# Fitting a nanobody to a globin surface

How does a binder hold on to a surface that is both greasy and charged? On this target, a globin domain-containing protein from the IRL clade, leucines, methionines and phenylalanines lie close to histidines and exposed carboxylates. Burying the nonpolar groups releases water, but burying the polar ones is costly unless they find new partners.

The target sequence: MVCFTEEQEYLVNSSWETFKKNIPQLSIYFYTLILEKVPDAKDMFSFLKNIDGIPHNNSTLEAHAELIFEMTRDSAVQLRAKGKVDVADDVTLEYLGSVHVQKGVIDLHFMVFKEAMLKTIKKAVEDKWSEELDCAWGKAYDELAAAIKKAMGWL

The starting nanobody: QVQLVESGGGLVQAGGSLRLSCAASRSSIRLGLMGWYRQAPGKQRELVADITRNGRTNYADSVKGRFTIARDNAKNTAYLQMNSLKPEDTAVYYCNALEPSFFGGELWGQGTQVTVSS

Structure prediction before any mutation:
């Protein structure tokens, strides 16, 4: 079990609310960071495939970023409530594992998503950023990624 | 593994109404954005409306005020209420949903025909 504090859950929830206030700009920033590190990942996103650059005012792109950050926030809630992110209790995690295998996801992709997510949260909260906030999002992400990797059959 | 199944299409006279439904075959899978696109003969597929899991909506200008999108997260179902239909609304309507994945996947229904006669 991973120890997740009440303060860590509060920090993730409050910064999640701040992120939601600026999803159009933050979602573009998020994918920009990912593609700078792994340009070939572009073809793995349906809303980026076969177009140049990163589209502005694209509801699918914005909704995808929101979904990823929300799933990570939900992992923080599960960690606080249960001490774990449990694939057996979440049919969505089983499905995530299957889809990630089909997409050919590798460990580099998980690493780049984490870095992009943490930088995006830092941009979202600006001077309210702290090392504890960064650690809290990183823990929540790592446990979600571990649950997905287990569902993929890696662990 | 998740299929989207549209229903509610058909033939209707101008000024009439139809209600489209789109149900996911697995109600327990957490789908993200759900929405409707349409494609008329000889035209590109275009967004009609979409709705986030939290209920935020987005509409094409051509349908604002006439169409309403809603969803039932417990049933993993989206609805498109189409009022004051015009012949220009004639198209195949496709349901679309965002898979819960880090790399973005979209699910598409097979489409349902909506025909608005003058």
């Amino acid at each position: 079990m991973v120890c997740f504090t009440e303060e860590q859950e509060y920090l993730v929830n409050s910064s999640w609310e701040t992120f939601k206030k600026n999803i159009p700009q933050l979602s573009i920033y998020f994918y920009t960071l990912i593609l700078e590190k792994v340009p070939d990942a572009k073809d793995m996103f349906s809303f980026l495939k076969n177009i140049d650059g990163i589209p502005h005012n694209n509801s699918t792109l914005e909704a995808h970023a929101e979904l990823i950050f929300e799933m990570t926030r939900d992992s923080a809630v599960q960690l606080r409530a249960k001490g774990k992110v449990d694939v057996a209790d979440d049919v969505t995690l089983e499905y995530l594992g299957s889809v990630h295998v089909q997409k050919g996801v590798i460990d580099l992709h998980f690493m780049v998503f984490k870095e992009a997510m943490l930088k995006t949260i830092k941009k979202a909260v600006e001077d309210k950023w702290s090392e504890e906030l960064d650690c809290a999002w990183g823990k929540a992400y790592d446990e979600l990624a571990a649950a997905i990797k287990k569902a993929m059959g890696w662990l | 593994q998740v299929q989207l199944v549209e229903s509610g299409g058909g033939l209707v006279q101008a000024g009439g109404s139809l209600r489209l439904s789109c149900a996911a075959s697995r109600s327990s899978i957490r789908l993200g954005l759900m929405g409707w696109y349409r494609q008329a003969p000889g035209k590109q597929r275009e967004l009609v409306a979409d709705i986030t899991r939290n209920g935020r909506t987005n509409y094409a200008d051509s349908v604002k005020g006439r169409f309403t999108i809603a969803r039932d997260n417990a049933k993993n179902t989206a609805y498109l209420q189409m009022n004051s239909l015009k012949p220009e609304d004639t198209a195949v309507y496709y349901c679309n949903a965002l898979e819960p994945s880090f790399f973005g996947g979209e699910l598409w229904g097979q489409g349902t025909q909506v025909t608005v006669s003058s």

Every structure and binding outcome here came from computation, not experiment. Residues are numbered sequentially along each chain, rather than by an antibody scheme.

In the starting model, the binder's CDR3 loop reached among the target's His64, His100 and Phe113, while CDR1 and CDR2 faced the acidic Glu66, Glu70 and Asp74. Each mutant was made from the best design so far and compared with it.

## 1. I29D

Following I29D, the binder was predicted to bind less tightly. In CDR1, Ile29 had rested against the target's Val91 and Tyr95. Aspartate gave up those contacts for a hydrogen bond to the target's Thr92, probably poor payment for putting a charge beside a nonpolar patch.

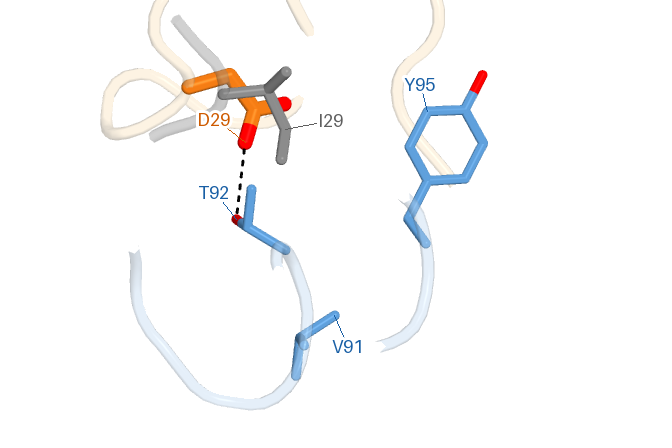
I29D near the target's Val91, Thr92 and Tyr95, with the old side chain gray, the new one orange and target residues blue. In every panel, a dashed line is a polar contact in that particular model; the discussion ignores those that don't recur across predictions.

## 2. N54L

For N54L, the prediction came out better. Asn54, in CDR2, had hydrogen-bonded to the target's Glu66, whereas leucine lay against both Lys20 and Glu66. Even charged residues have hydrocarbon stems, and covering them may have been worth more than an exposed hydrogen bond. This mutant became the best design so far.

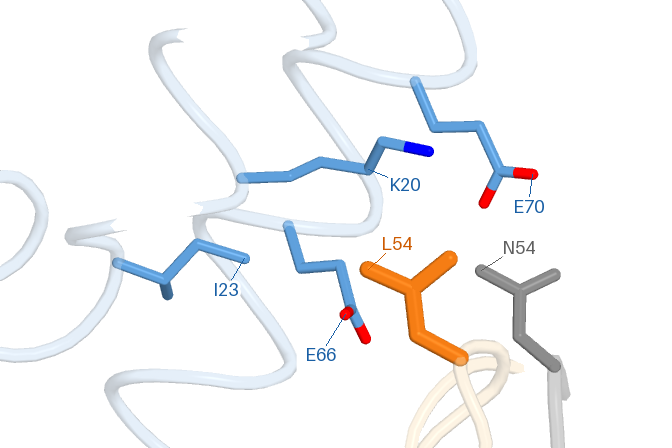
N54L with the target's Lys20, Ile23, Glu66 and Glu70.

## 3. R53Y/P100Y

With R53Y/P100Y, the expected result was a large loss of binding. In CDR2, tyrosine gave up Arg53's salt bridge to the target's Glu70. In CDR3, Tyr100 kept the proline's contacts with the target's Leu67 and Met71 but lost Leu96. Either substitution could have been responsible.

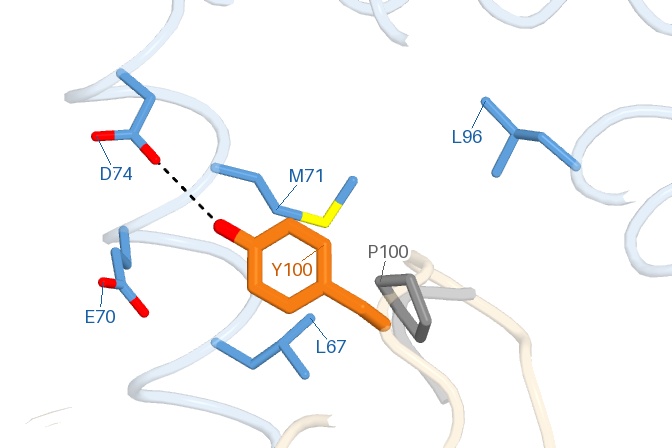
P100Y with the target's Leu67, Glu70, Met71, Asp74 and Leu96.

## 4. P100E

Put simply, P100E made the modelled binder stick far less tightly. Of the target's Leu67, Met71 and Leu96, glutamate retained only Met71. Like tyrosine, it lacked proline's compact, backbone-restraining ring, and it also brought a charge into greasy surroundings.

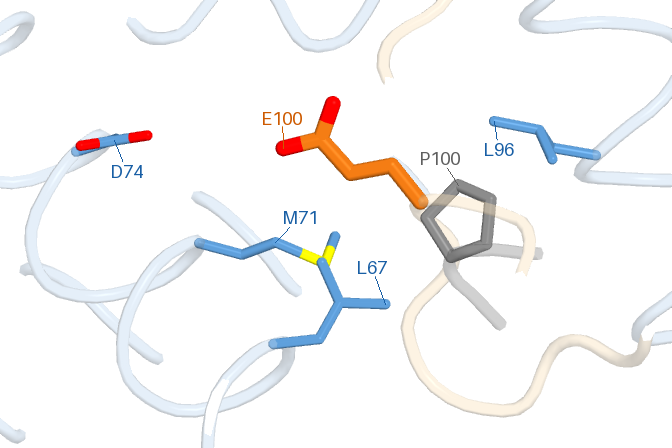
P100E with the target's Leu67, Met71, Asp74 and Leu96.

## 5. L31M/F103L

When L31M/F103L was made, predicted binding went down. CDR1 position 31 hardly reached the target with either side chain. In CDR3, Phe103 had nestled among the target's Ala41, Met44, Phe45, Val105, His109 and Phe113. Leucine kept most of these and reached the target's Lys103, but lost Ala41 and the backbone hydrogen bond to Ser46. Poorer filling was a plausible cause, though not isolated.

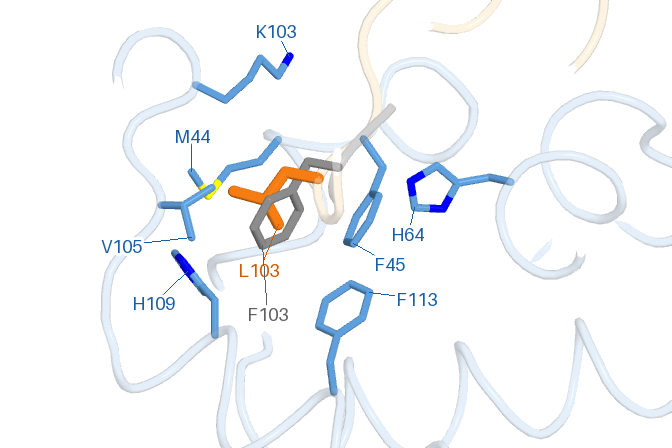
F103L with the target's Met44, Phe45, His64, Lys103, Val105, His109 and Phe113.

## 6. R26T/F103M

After R26T/F103M, the binder was expected to hold less tightly. In CDR1, threonine lost Arg26's salt bridge to the target's Asp89 and its contact with Val91. Met103 lost the target's Ala41 and Val105, along with the Ser46 backbone bond. This again suggested a pocket suited to an aromatic ring, although the missing arginine could also have mattered.

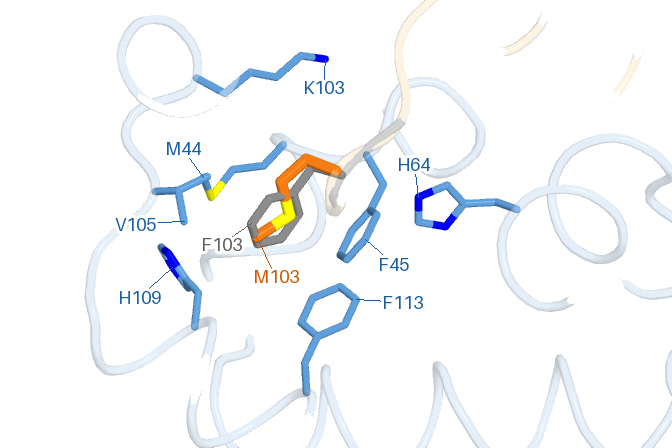
F103M with the target's Met44, Phe45, His64, Lys103, Val105, His109 and Phe113.

## 7. I29F/S101R

Against the best design so far, I29F/S101R was computed to be far worse. Phe29 extended isoleucine's contact with the target's Thr92 to Tyr95 and Leu96. In CDR3, Arg101 kept serine's backbone bond to the target's His64 and reached Val99 and His100, but came close to the positive Lys103. Repulsion or crowding may have outweighed the added contacts.

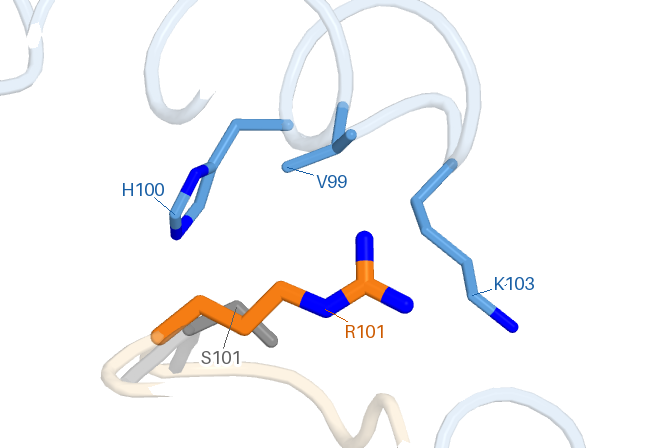
S101R with the target's Val99, His100 and Lys103.

## 8. T52A

Taking on T52A brought essentially no predicted change in binding. Threonine and alanine alike only grazed the target's Ala63 and Glu66, so this CDR2 side chain apparently had little to lose. The binder kept Thr52.

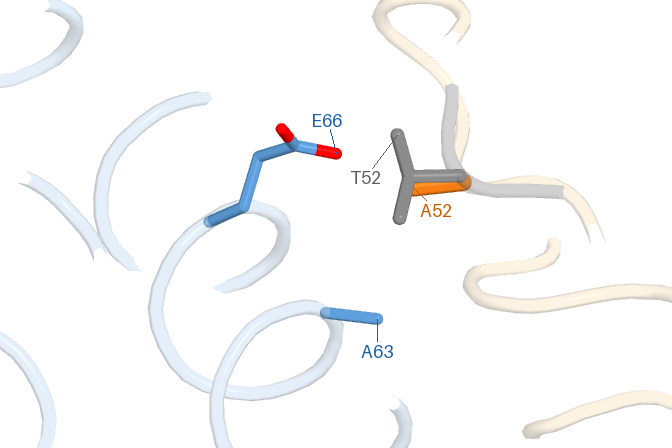
T52A with the target's Ala63 and Glu66.

## 9. L98I/G104M

In short, L98I/G104M left the binder sticking far less tightly in the model. Within CDR3, isoleucine withdrew from Leu98's contacts with the target's Ala63 and His64. Met104 reached the target's Phe45, Phe47, Thr60 and His64, but traded glycine's backbone bond to His64 for one to Lys103. The binder's Phe103 also lost its Ser46 bond, suggesting a disturbed loop.

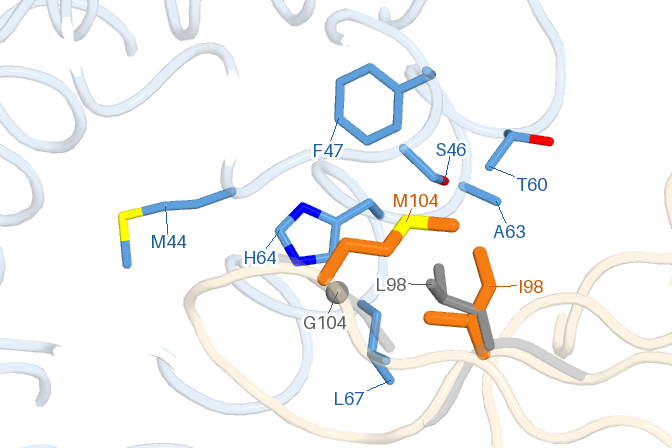
G104M and L98I with the target's Met44, Ser46, Phe47, Thr60, Ala63, His64 and Leu67.

## 10. D50M/L98Y

On making D50M/L98Y, expected binding stayed about where it was. CDR2 position 50 only brushed the target's Ser59, before and after. Tyr98 exchanged the target's Ala63 and His64 for Thr60. Both positions seemed tolerant, unless their effects cancelled, and neither substitution was kept.

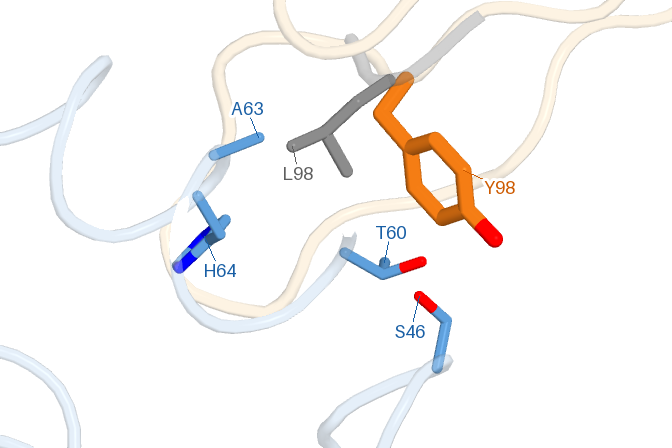
L98Y with the target's Ser46, Thr60, Ala63 and His64.

## 11. G32I/L107I

Following G32I/L107I, the binder was predicted to bind far less tightly. In CDR1, Gly32 had scarcely met the target's Leu67, while isoleucine pressed against Ala63, His64 and Leu67. CDR3 position 107 remained marginal, near the target's Tyr95. The added bulk may have displaced CDR1, since the binder's Ser28 lost its bond to the target's Asp89, and Arg30 its salt bridge to Glu70.

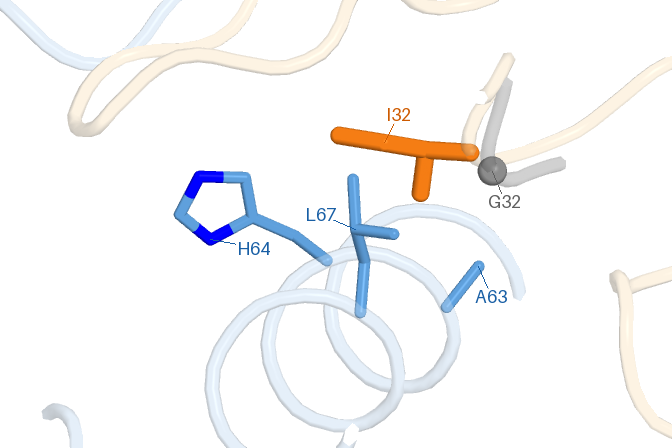
G32I with the target's Ala63, His64 and Leu67.

## 12. T52S

For T52S, the computed comparison read better. Serine formed a hydrogen bond to the target's Glu66 that threonine had not made, and the backbones of the binder's Arg53 and Leu54 bonded to Glu66 too. Since alanine had changed little, the gain probably required a hydroxyl unhindered by threonine's methyl group. This mutant became the best design so far.

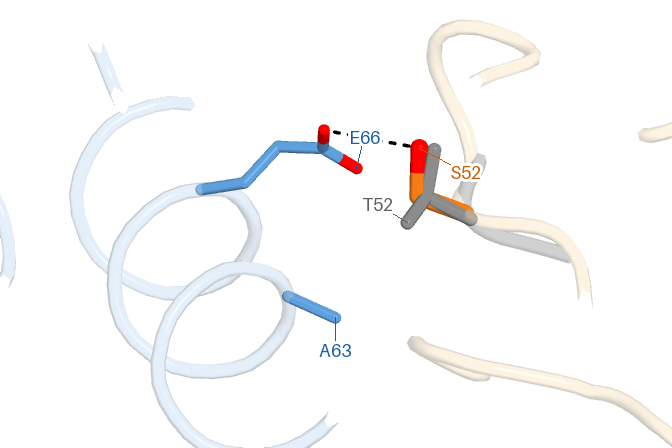
T52S with the target's Ala63 and Glu66.

## 13. G104Y

Given G104Y, the modelled binder suffered a large loss of binding. Glycine now made little contact, while tyrosine touched the target's Met44, Phe45, Ser46 and Lys103. However, the binder's Phe102 lost its packing against the target's His100, and Phe103 its backbone bond to Ser46. As with methionine here, a large side chain seemed to upset the loop.

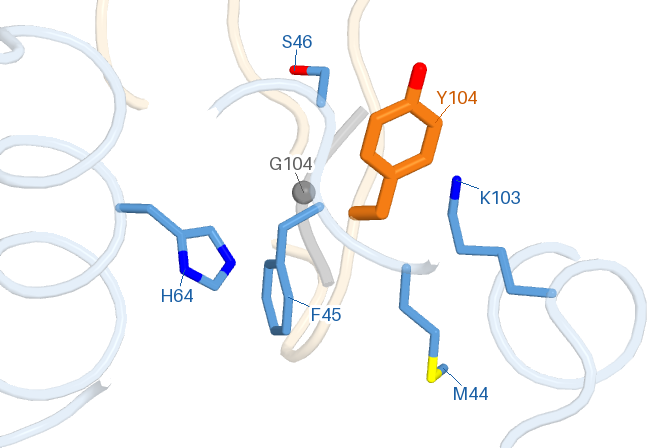
G104Y with the target's Met44, Phe45, Ser46, His64 and Lys103.

## 14. E99H

Put plainly, E99H weakened the binder's predicted grip. Glu99, in CDR3, had both leaned on and hydrogen-bonded to the target's Tyr95. Histidine touched the target's Val99 instead, apparently no replacement for a carboxylate paired with the tyrosine.

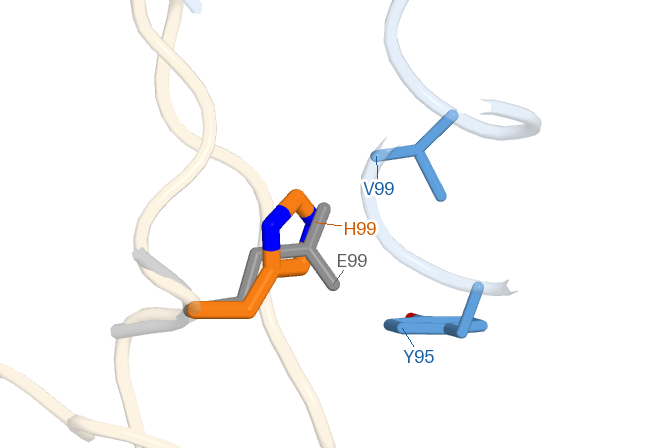
E99H with the target's Tyr95 and Val99.

## 15. G32A/F102L

When G32A/F102L was made, predicted binding went up. Ala32 settled against the target's Leu67, perhaps filling a gap too small for isoleucine. In CDR3, Leu102 preserved phenylalanine's backbone bonds to the target's His64 and His100 and its packing against His100, Phe110 and Phe113, while exchanging Tyr141 for His109. Neither substitution could be credited alone, and both were carried forward.

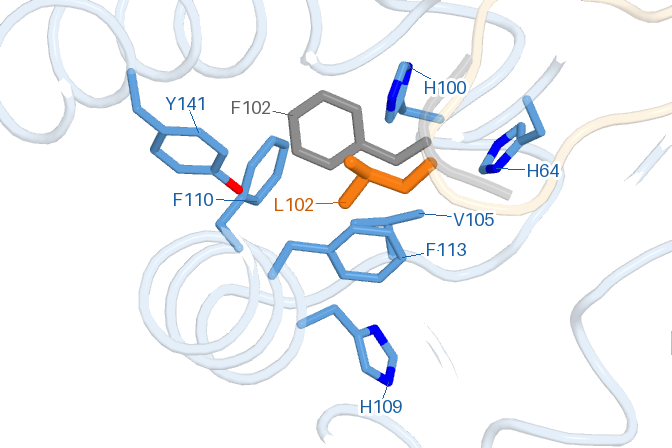
F102L with the target's His64, His100, Val105, His109, Phe110, Phe113 and Tyr141.

## 16. S28G

With S28G, the binder was expected to bind about as tightly as before. Glycine removed a CDR1 hydrogen bond to the target's Thr92, but the binder's Arg26 picked one up with the same residue, possibly compensating. Ser28 was retained.

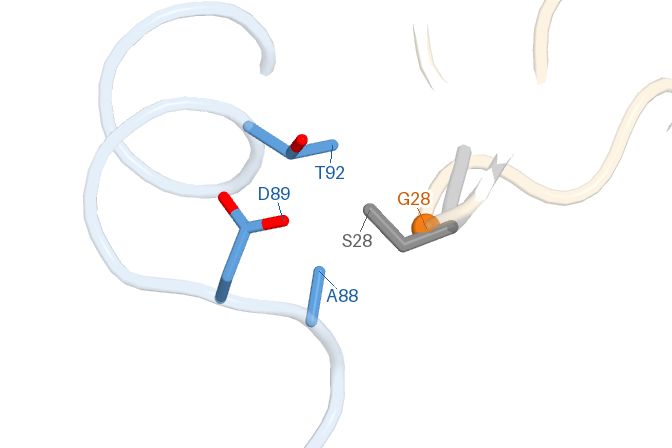
S28G with the target's Ala88, Asp89 and Thr92.

## 17. L54T

Set against the best design so far, L54T was predicted to be worse. Leucine had spanned the target's Trp16, Lys20 and Glu66. Threonine added a side-chain hydrogen bond to Glu66 but lost Trp16 and Lys20. As with asparagine, a short polar group seemed worth less here than nonpolar coverage.

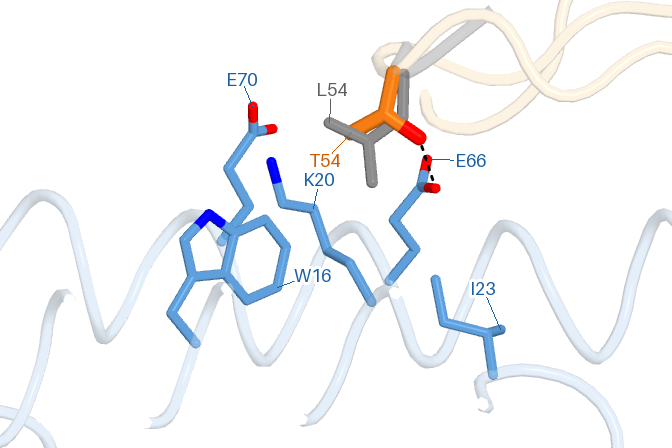
L54T with the target's Trp16, Lys20, Ile23, Glu66 and Glu70.

## What the target asked for

The best design overall was mutant 15, carrying G32A/T52S/N54L/F102L. It was predicted to bind far better than the starting nanobody, with a confidently modelled interface.

Its sequence: QVQLVESGGGLVQAGGSLRLSCAASRSSIRLALMGWYRQAPGKQRELVADISRLGRTNYADSVKGRFTIARDNAKNTAYLQMNSLKPEDTAVYYCNALEPSLFGGELWGQGTQVTVSS

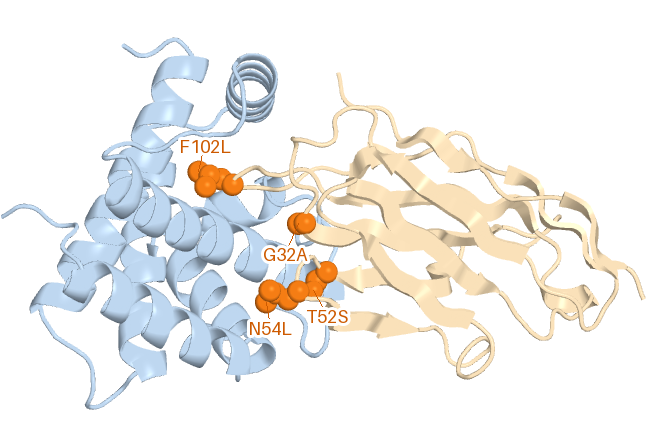
The final complex, with the target pale blue, the binder pale orange and side chains that differ from the start as orange spheres.

The predictions favored a CDR3 anchored by nonpolar side chains: Pro100 near the target's Leu96, Leu102 against Phe110 and Phe113, and Phe103 beside Met44 and Phe45. Backbone bonds to the target's His64, His100 and Ser46 accompanied these anchors, with Gly104 apparently preserving the loop's shape and Glu99 engaging the target's Tyr95.

In CDR2, the models preferred a small hydroxyl at position 52 for the target's Glu66, and leucine at 54 to cover Trp16 and Lys20. In CDR1, they favored a nonpolar residue at 29 and, less certainly, alanine at 32. The binder's Arg30, Arg53 and Arg56 met the target's acidic residues, though none was tested alone.

The predictions argued against carboxylates at binder positions 29 and 100 and bulk at 104. From paired substitutions only, they also cautioned against bulk at 32 and positive charge at 101. Extra contacts counted for little when neighboring residues lost their hold.